# An antibody Fv against a DUF4406 domain-containing protein

The surface that this antibody Fv covers on its target, a DUF4406 domain-containing protein, has two main parts. One is a loop running from an arginine through a glycine and a proline to a lysine. The other is a helical face where nonpolar side chains lie beside a lysine and a glutamate. Every structure and binding outcome described here is computed, not measured.

Target sequence: MKKPLFSKKDIVYIAGPVRGIPKKNAPKFLAVEKFLVETYGCKVLNPVRITDPHVARCHKGRKGKALQREYARHDIDLVFKSTAIFMMSGWDPSVGATAEYYLSRWLMLKIVHEYQLVP

Starting design: VH: EVQLVESGGGLVQPGGSLRLSCAASGFTISGYTMDWVRQAPGKGLEWVADVYPLYRFPIYNQRFKGRFTLSVDRSKNTLYLQMNSLRAEDTAVYYCARKTDSGSYFDYWGQGTLVTVSS VL: DIQMTQSPSSLSASVGDRVTITCKASQDIDDALAWYQQKPGKAPKLLIYSADRLQTGVPSRFSGSGSGTDFTLTISSLQPEDFATYYCQQGYDYPLTFGQGTKVEIK

Numbering is sequential along each chain, and binder residues are labelled heavy or light. In the starting model, CDR-H2 covers the helical face with heavy Y52, L54, Y55, F57 and I59. CDR-H3 and the light chain meet the loop, where light D31 and D93 form salt bridges with target R19 and K23, respectively. Each step mutates the current lead, the best design up to that point.

## CDR-H2 and the light-chain rim

Step 1, heavy Y52M, gives a binder predicted to be tighter than the starting design. The tyrosine lies against target K28 and hydrogen-bonds to target K28 and E114. Methionine keeps only the packing, and contacts from heavy S30 to target V118 and from heavy D101 to target S89 and G90 also disappear. These losses do not explain the gain, although a flexible nonpolar chain may fit the lysine's hydrocarbon stem better than a ring does. This variant becomes the current lead.

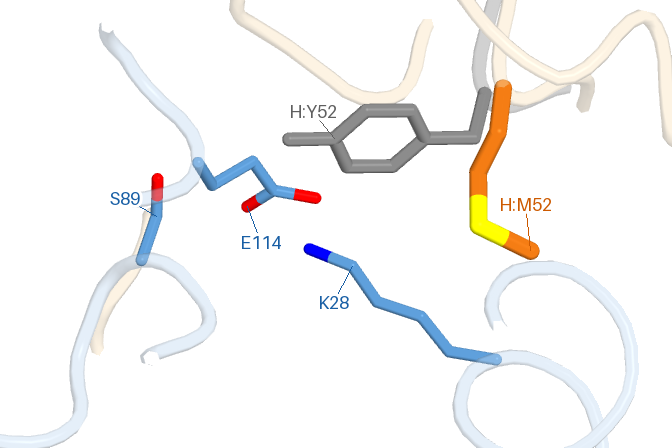
Heavy Y52M beside target K28, S89 and E114, with the old side chain gray, the new one orange and target residues blue. Here and below, any dashes link polar atoms that lie close in one sampled model; the text goes by what most predictions agree on, which may be fewer bonds.

For step 2, consider heavy F57Y + light A32F + light Y92D, which is predicted to leave binding about the same. Tyrosine at heavy 57 covers target P27 and A31 as phenylalanine does. Light F32 rests on target R19 and G20, where alanine only grazes the glycine, while light D92 keeps faint contact with target I21 and P22 but loses K23. The added aromatic surface brings no net benefit in this combination, and the lead stands.

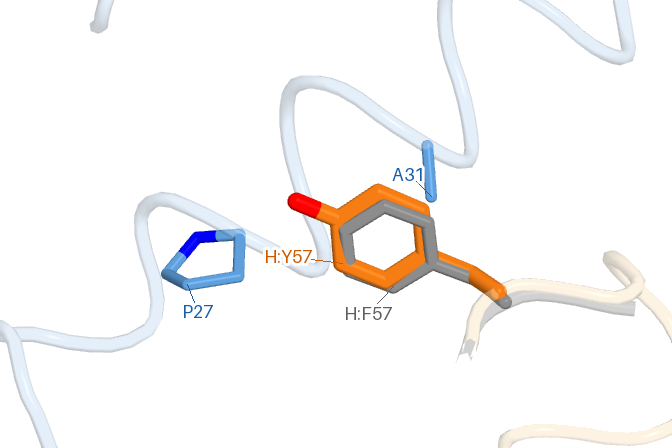
Heavy F57Y with target P27 and A31.

If heavy F57V is tested, as in step 3, it is expected to come out ahead of the current lead. Valine gives up target P27 and keeps target A31. A compact branched side chain may sit more comfortably against this helix than a bulky ring. The mutation is carried forward with heavy Y52M.

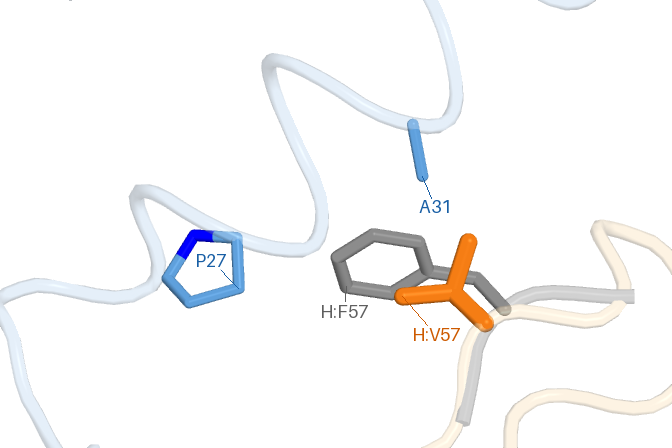
Heavy F57V with target P27 and A31.

## Around target P22

Step 4, light L96F, yields a binder modelled as looser than the current lead. Leucine only brushes target P22, whereas phenylalanine presses against it, but the salt bridge between light D31 and target R19 is lost. The larger ring may shift the loop enough to part that pair. The mutation is dropped.

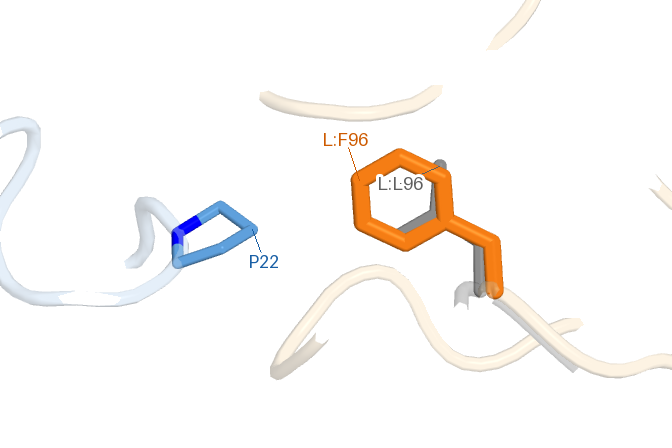
Light L96F with target P22.

Step 5 brings light Y94M, which is predicted to worsen binding. Both side chains lie against target P22, so the contacts alone do not account for the difference. Aromatic rings often stack well on proline, and methionine may be a poor substitute for that flat face. The lead keeps its tyrosine.

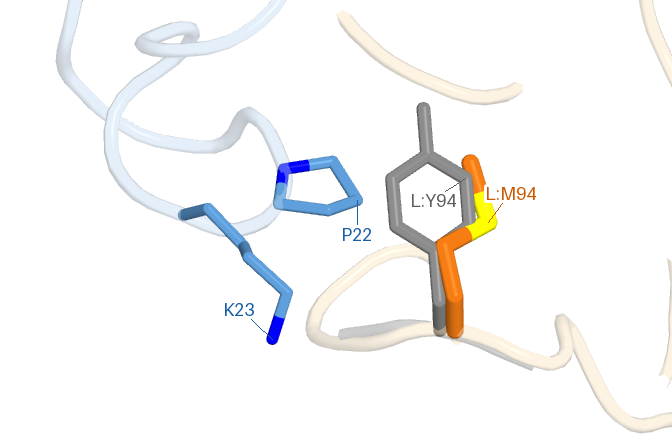
Light Y94M with target P22 and K23.

In step 6, heavy V57Y + heavy S104T + light A32F is expected to fall behind the current lead. Heavy Y57 regains target P27, heavy T104 stays on target P22, and light F32 makes fuller contact with target G20. Meanwhile, light D31 again loses its salt bridge to target R19. A penalty for restoring a ring at heavy 57 would agree with step 3, but the three effects cannot be separated, and none of the mutations is kept.

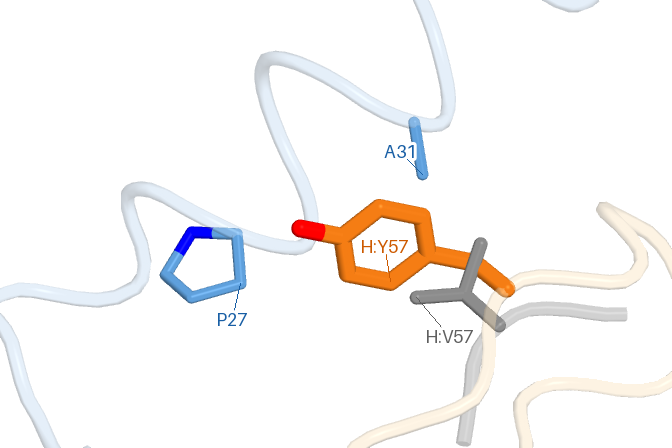
Heavy V57Y with target P27 and A31.

With heavy S104M in step 7, the binder is predicted to be looser than the current lead. Serine contacts target P22, and methionine extends to target I21 as well. Since the extra reach does not help, this spot beside the loop may suit a small polar residue better. Serine stays.

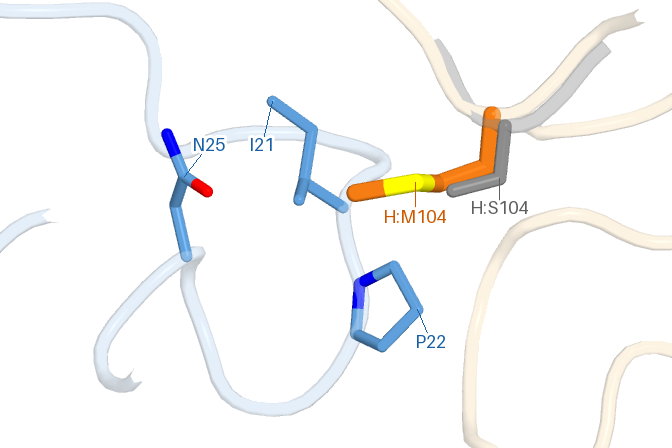
Heavy S104M with target I21, P22 and N25.

## The helical face and the loop's partners

For step 8, consider heavy Y55V + light D31Q + light Y94I, which is predicted to worsen binding greatly. In the lead, heavy Y55 lies across target A31, V32, F35 and E114 and hydrogen-bonds to that glutamate, light D31 pairs with target R19, and light Y94 covers target P22. The variant cannot be placed reliably on the target, so its contacts are unknown. It removes two rings and a charge at once, any of which could matter, and is discarded.

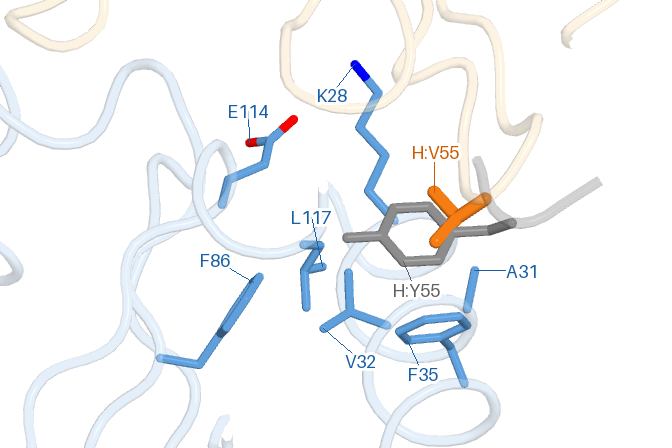
Heavy Y55V among target residues including A31, V32, F35 and E114.

If heavy L54D + heavy Y55F + light D93E is tested, as in step 9, it is expected to finish far behind the current lead. Again no trustworthy pose emerges. Aspartate puts a charge where leucine meets the nonpolar target L117, phenylalanine lacks the hydroxyl for bonding to target E114, and glutamate lengthens the partner of target K23. Each is a plausible cost, but none is isolated. The lead is unchanged.

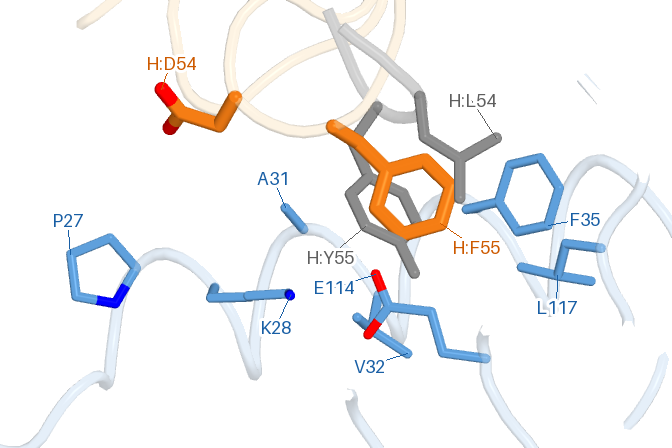
Heavy Y55F and L54D among target residues including V32, F35, E114 and L117.

Step 10, light Y94V, gives a binder computed to be looser than the current lead. Valine still contacts target P22, as methionine does in step 5. Two different nonaromatic replacements now fall short, strengthening the inference that the proline prefers the tyrosine ring, which is retained.

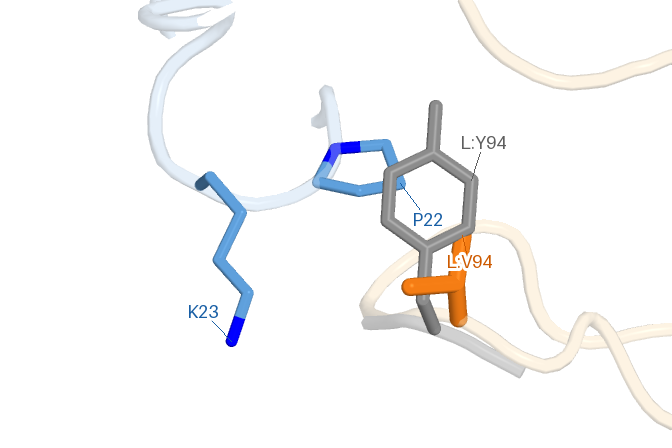
Light Y94V with target P22 and K23.

Step 11 is the reversion heavy M52Y, which is predicted to weaken binding sharply. Tyrosine keeps the packing against target K28 and recovers the hydrogen bond to target E114, though not the one to K28. The contacts offer no clear reason for so large a drop. As in step 1, fit seems to matter more here than an added hydrogen bond, and methionine remains.

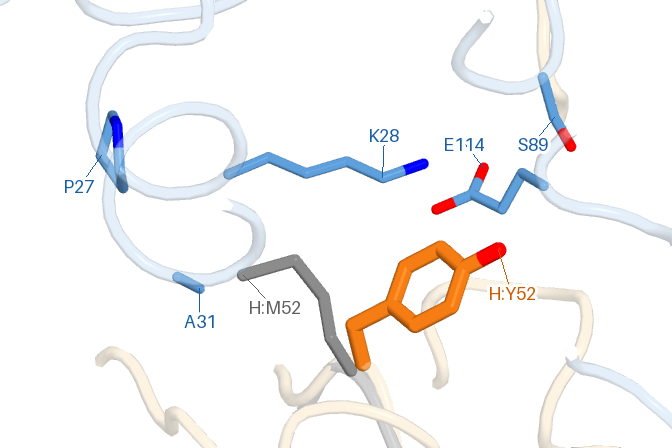
Heavy M52Y with target P27, K28, A31, S89 and E114.

Tested alone in step 12, heavy Y55G is expected to land far behind the current lead. Glycine removes the whole side chain that spans target A31, V32, F35 and E114, and the variant has no dependable bound arrangement. This single mutation shows how much the model relies on heavy Y55, though it does not distinguish lost packing, the lost hydrogen bond and added backbone flexibility. Losing this tyrosine may also contribute to steps 8 and 9. The lead keeps it.

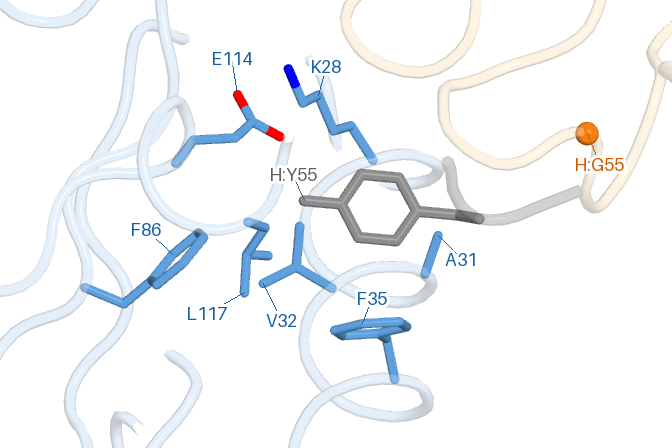
Heavy Y55G laid onto the earlier design's pose, among target residues including A31, V32, F35 and E114.

## The light-chain rim and the heavy-chain loops

In step 13, heavy P53V + light A32F + light Y92D gives a binder predicted to be on par with the current lead. Neither residue at heavy 53 holds a steady target contact, though neighbouring heavy M52 gains one with target P27. Light F32 again covers target R19 and G20, while light 92 goes from skimming target I21, P22 and K23 to skimming only P22. As in step 2, the extra packing yields no net gain, and the lead stands.

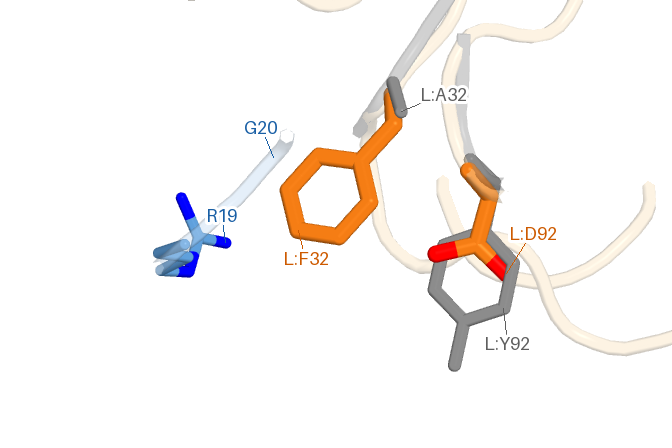
Light A32F and Y92D with target R19 and G20.

For step 14, consider heavy T100E + heavy S102G + light Y92D, which is predicted to improve binding. Heavy 100 makes no lasting target contact before or after. Heavy G102, unlike the serine, lightly touches target P17, I21, S89 and G90, and light D92 keeps the tyrosine's faint contacts with target I21, P22 and K23. Elsewhere, heavy S104 gains a hydrogen bond to the backbone of target G20, and light A32 settles against the same residue. Glycine may let CDR-H3 approach more closely, and the new acids may complement the basic loop, but no single mutation can be credited. All three are carried forward.

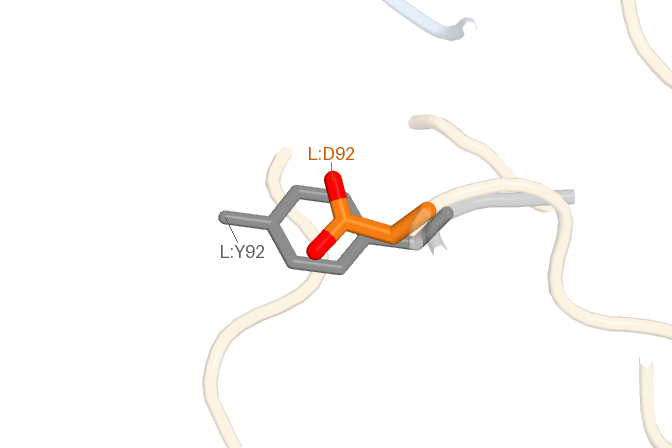
Light Y92D, with no target residue close enough to be drawn.

## The interface as a whole

The best design overall is heavy Y52M + heavy F57V + heavy T100E + heavy S102G + light Y92D. It is predicted to bind far better than the starting design, and its interface is modelled with confidence.

Final design: VH: EVQLVESGGGLVQPGGSLRLSCAASGFTISGYTMDWVRQAPGKGLEWVADVMPLYRVPIYNQRFKGRFTLSVDRSKNTLYLQMNSLRAEDTAVYYCARKEDGGSYFDYWGQGTLVTVSS VL: DIQMTQSPSSLSASVGDRVTITCKASQDIDDALAWYQQKPGKAPKLLIYSADRLQTGVPSRFSGSGSGTDFTLTISSLQPEDFATYYCQQGDDYPLTFGQGTKVEIK

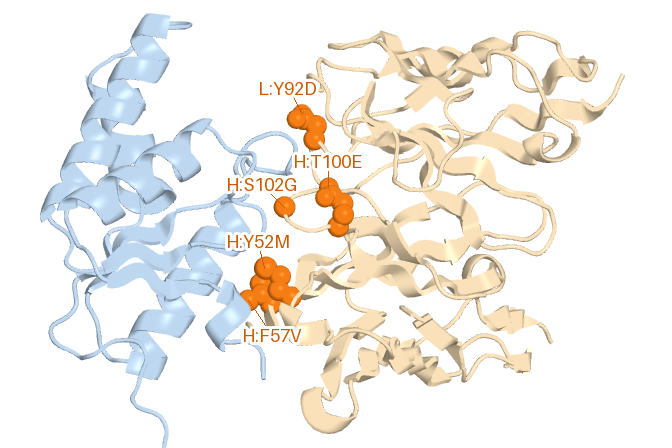
The whole final complex, with the target pale blue, the binder pale orange and side chains that differ from the start as orange spheres.

On the helical face, the predictions favor a tyrosine at heavy 55, covering target A31, V32 and F35 and hydrogen-bonding to target E114. Around it they prefer nonaromatic, nonpolar side chains: methionine at heavy 52 against target K28, and valine at heavy 57 against target A31. Leucine at heavy 54 suits target L117, although it is never varied alone.

Along the loop, they favor tyrosine at light 94 against target P22 and a small serine at heavy 104 beside target G20. The best model also pairs light D30 and D31 with target R19, and light D93 with target K23. Glycine at heavy 102 and acids at heavy 100 and light 92 are supported only as a group. The changes to avoid are removing the tyrosines at heavy 55 or light 94, restoring rings at heavy 52 or 57, and adding bulk at heavy 104 or light 96, where more contact comes with weaker predicted binding.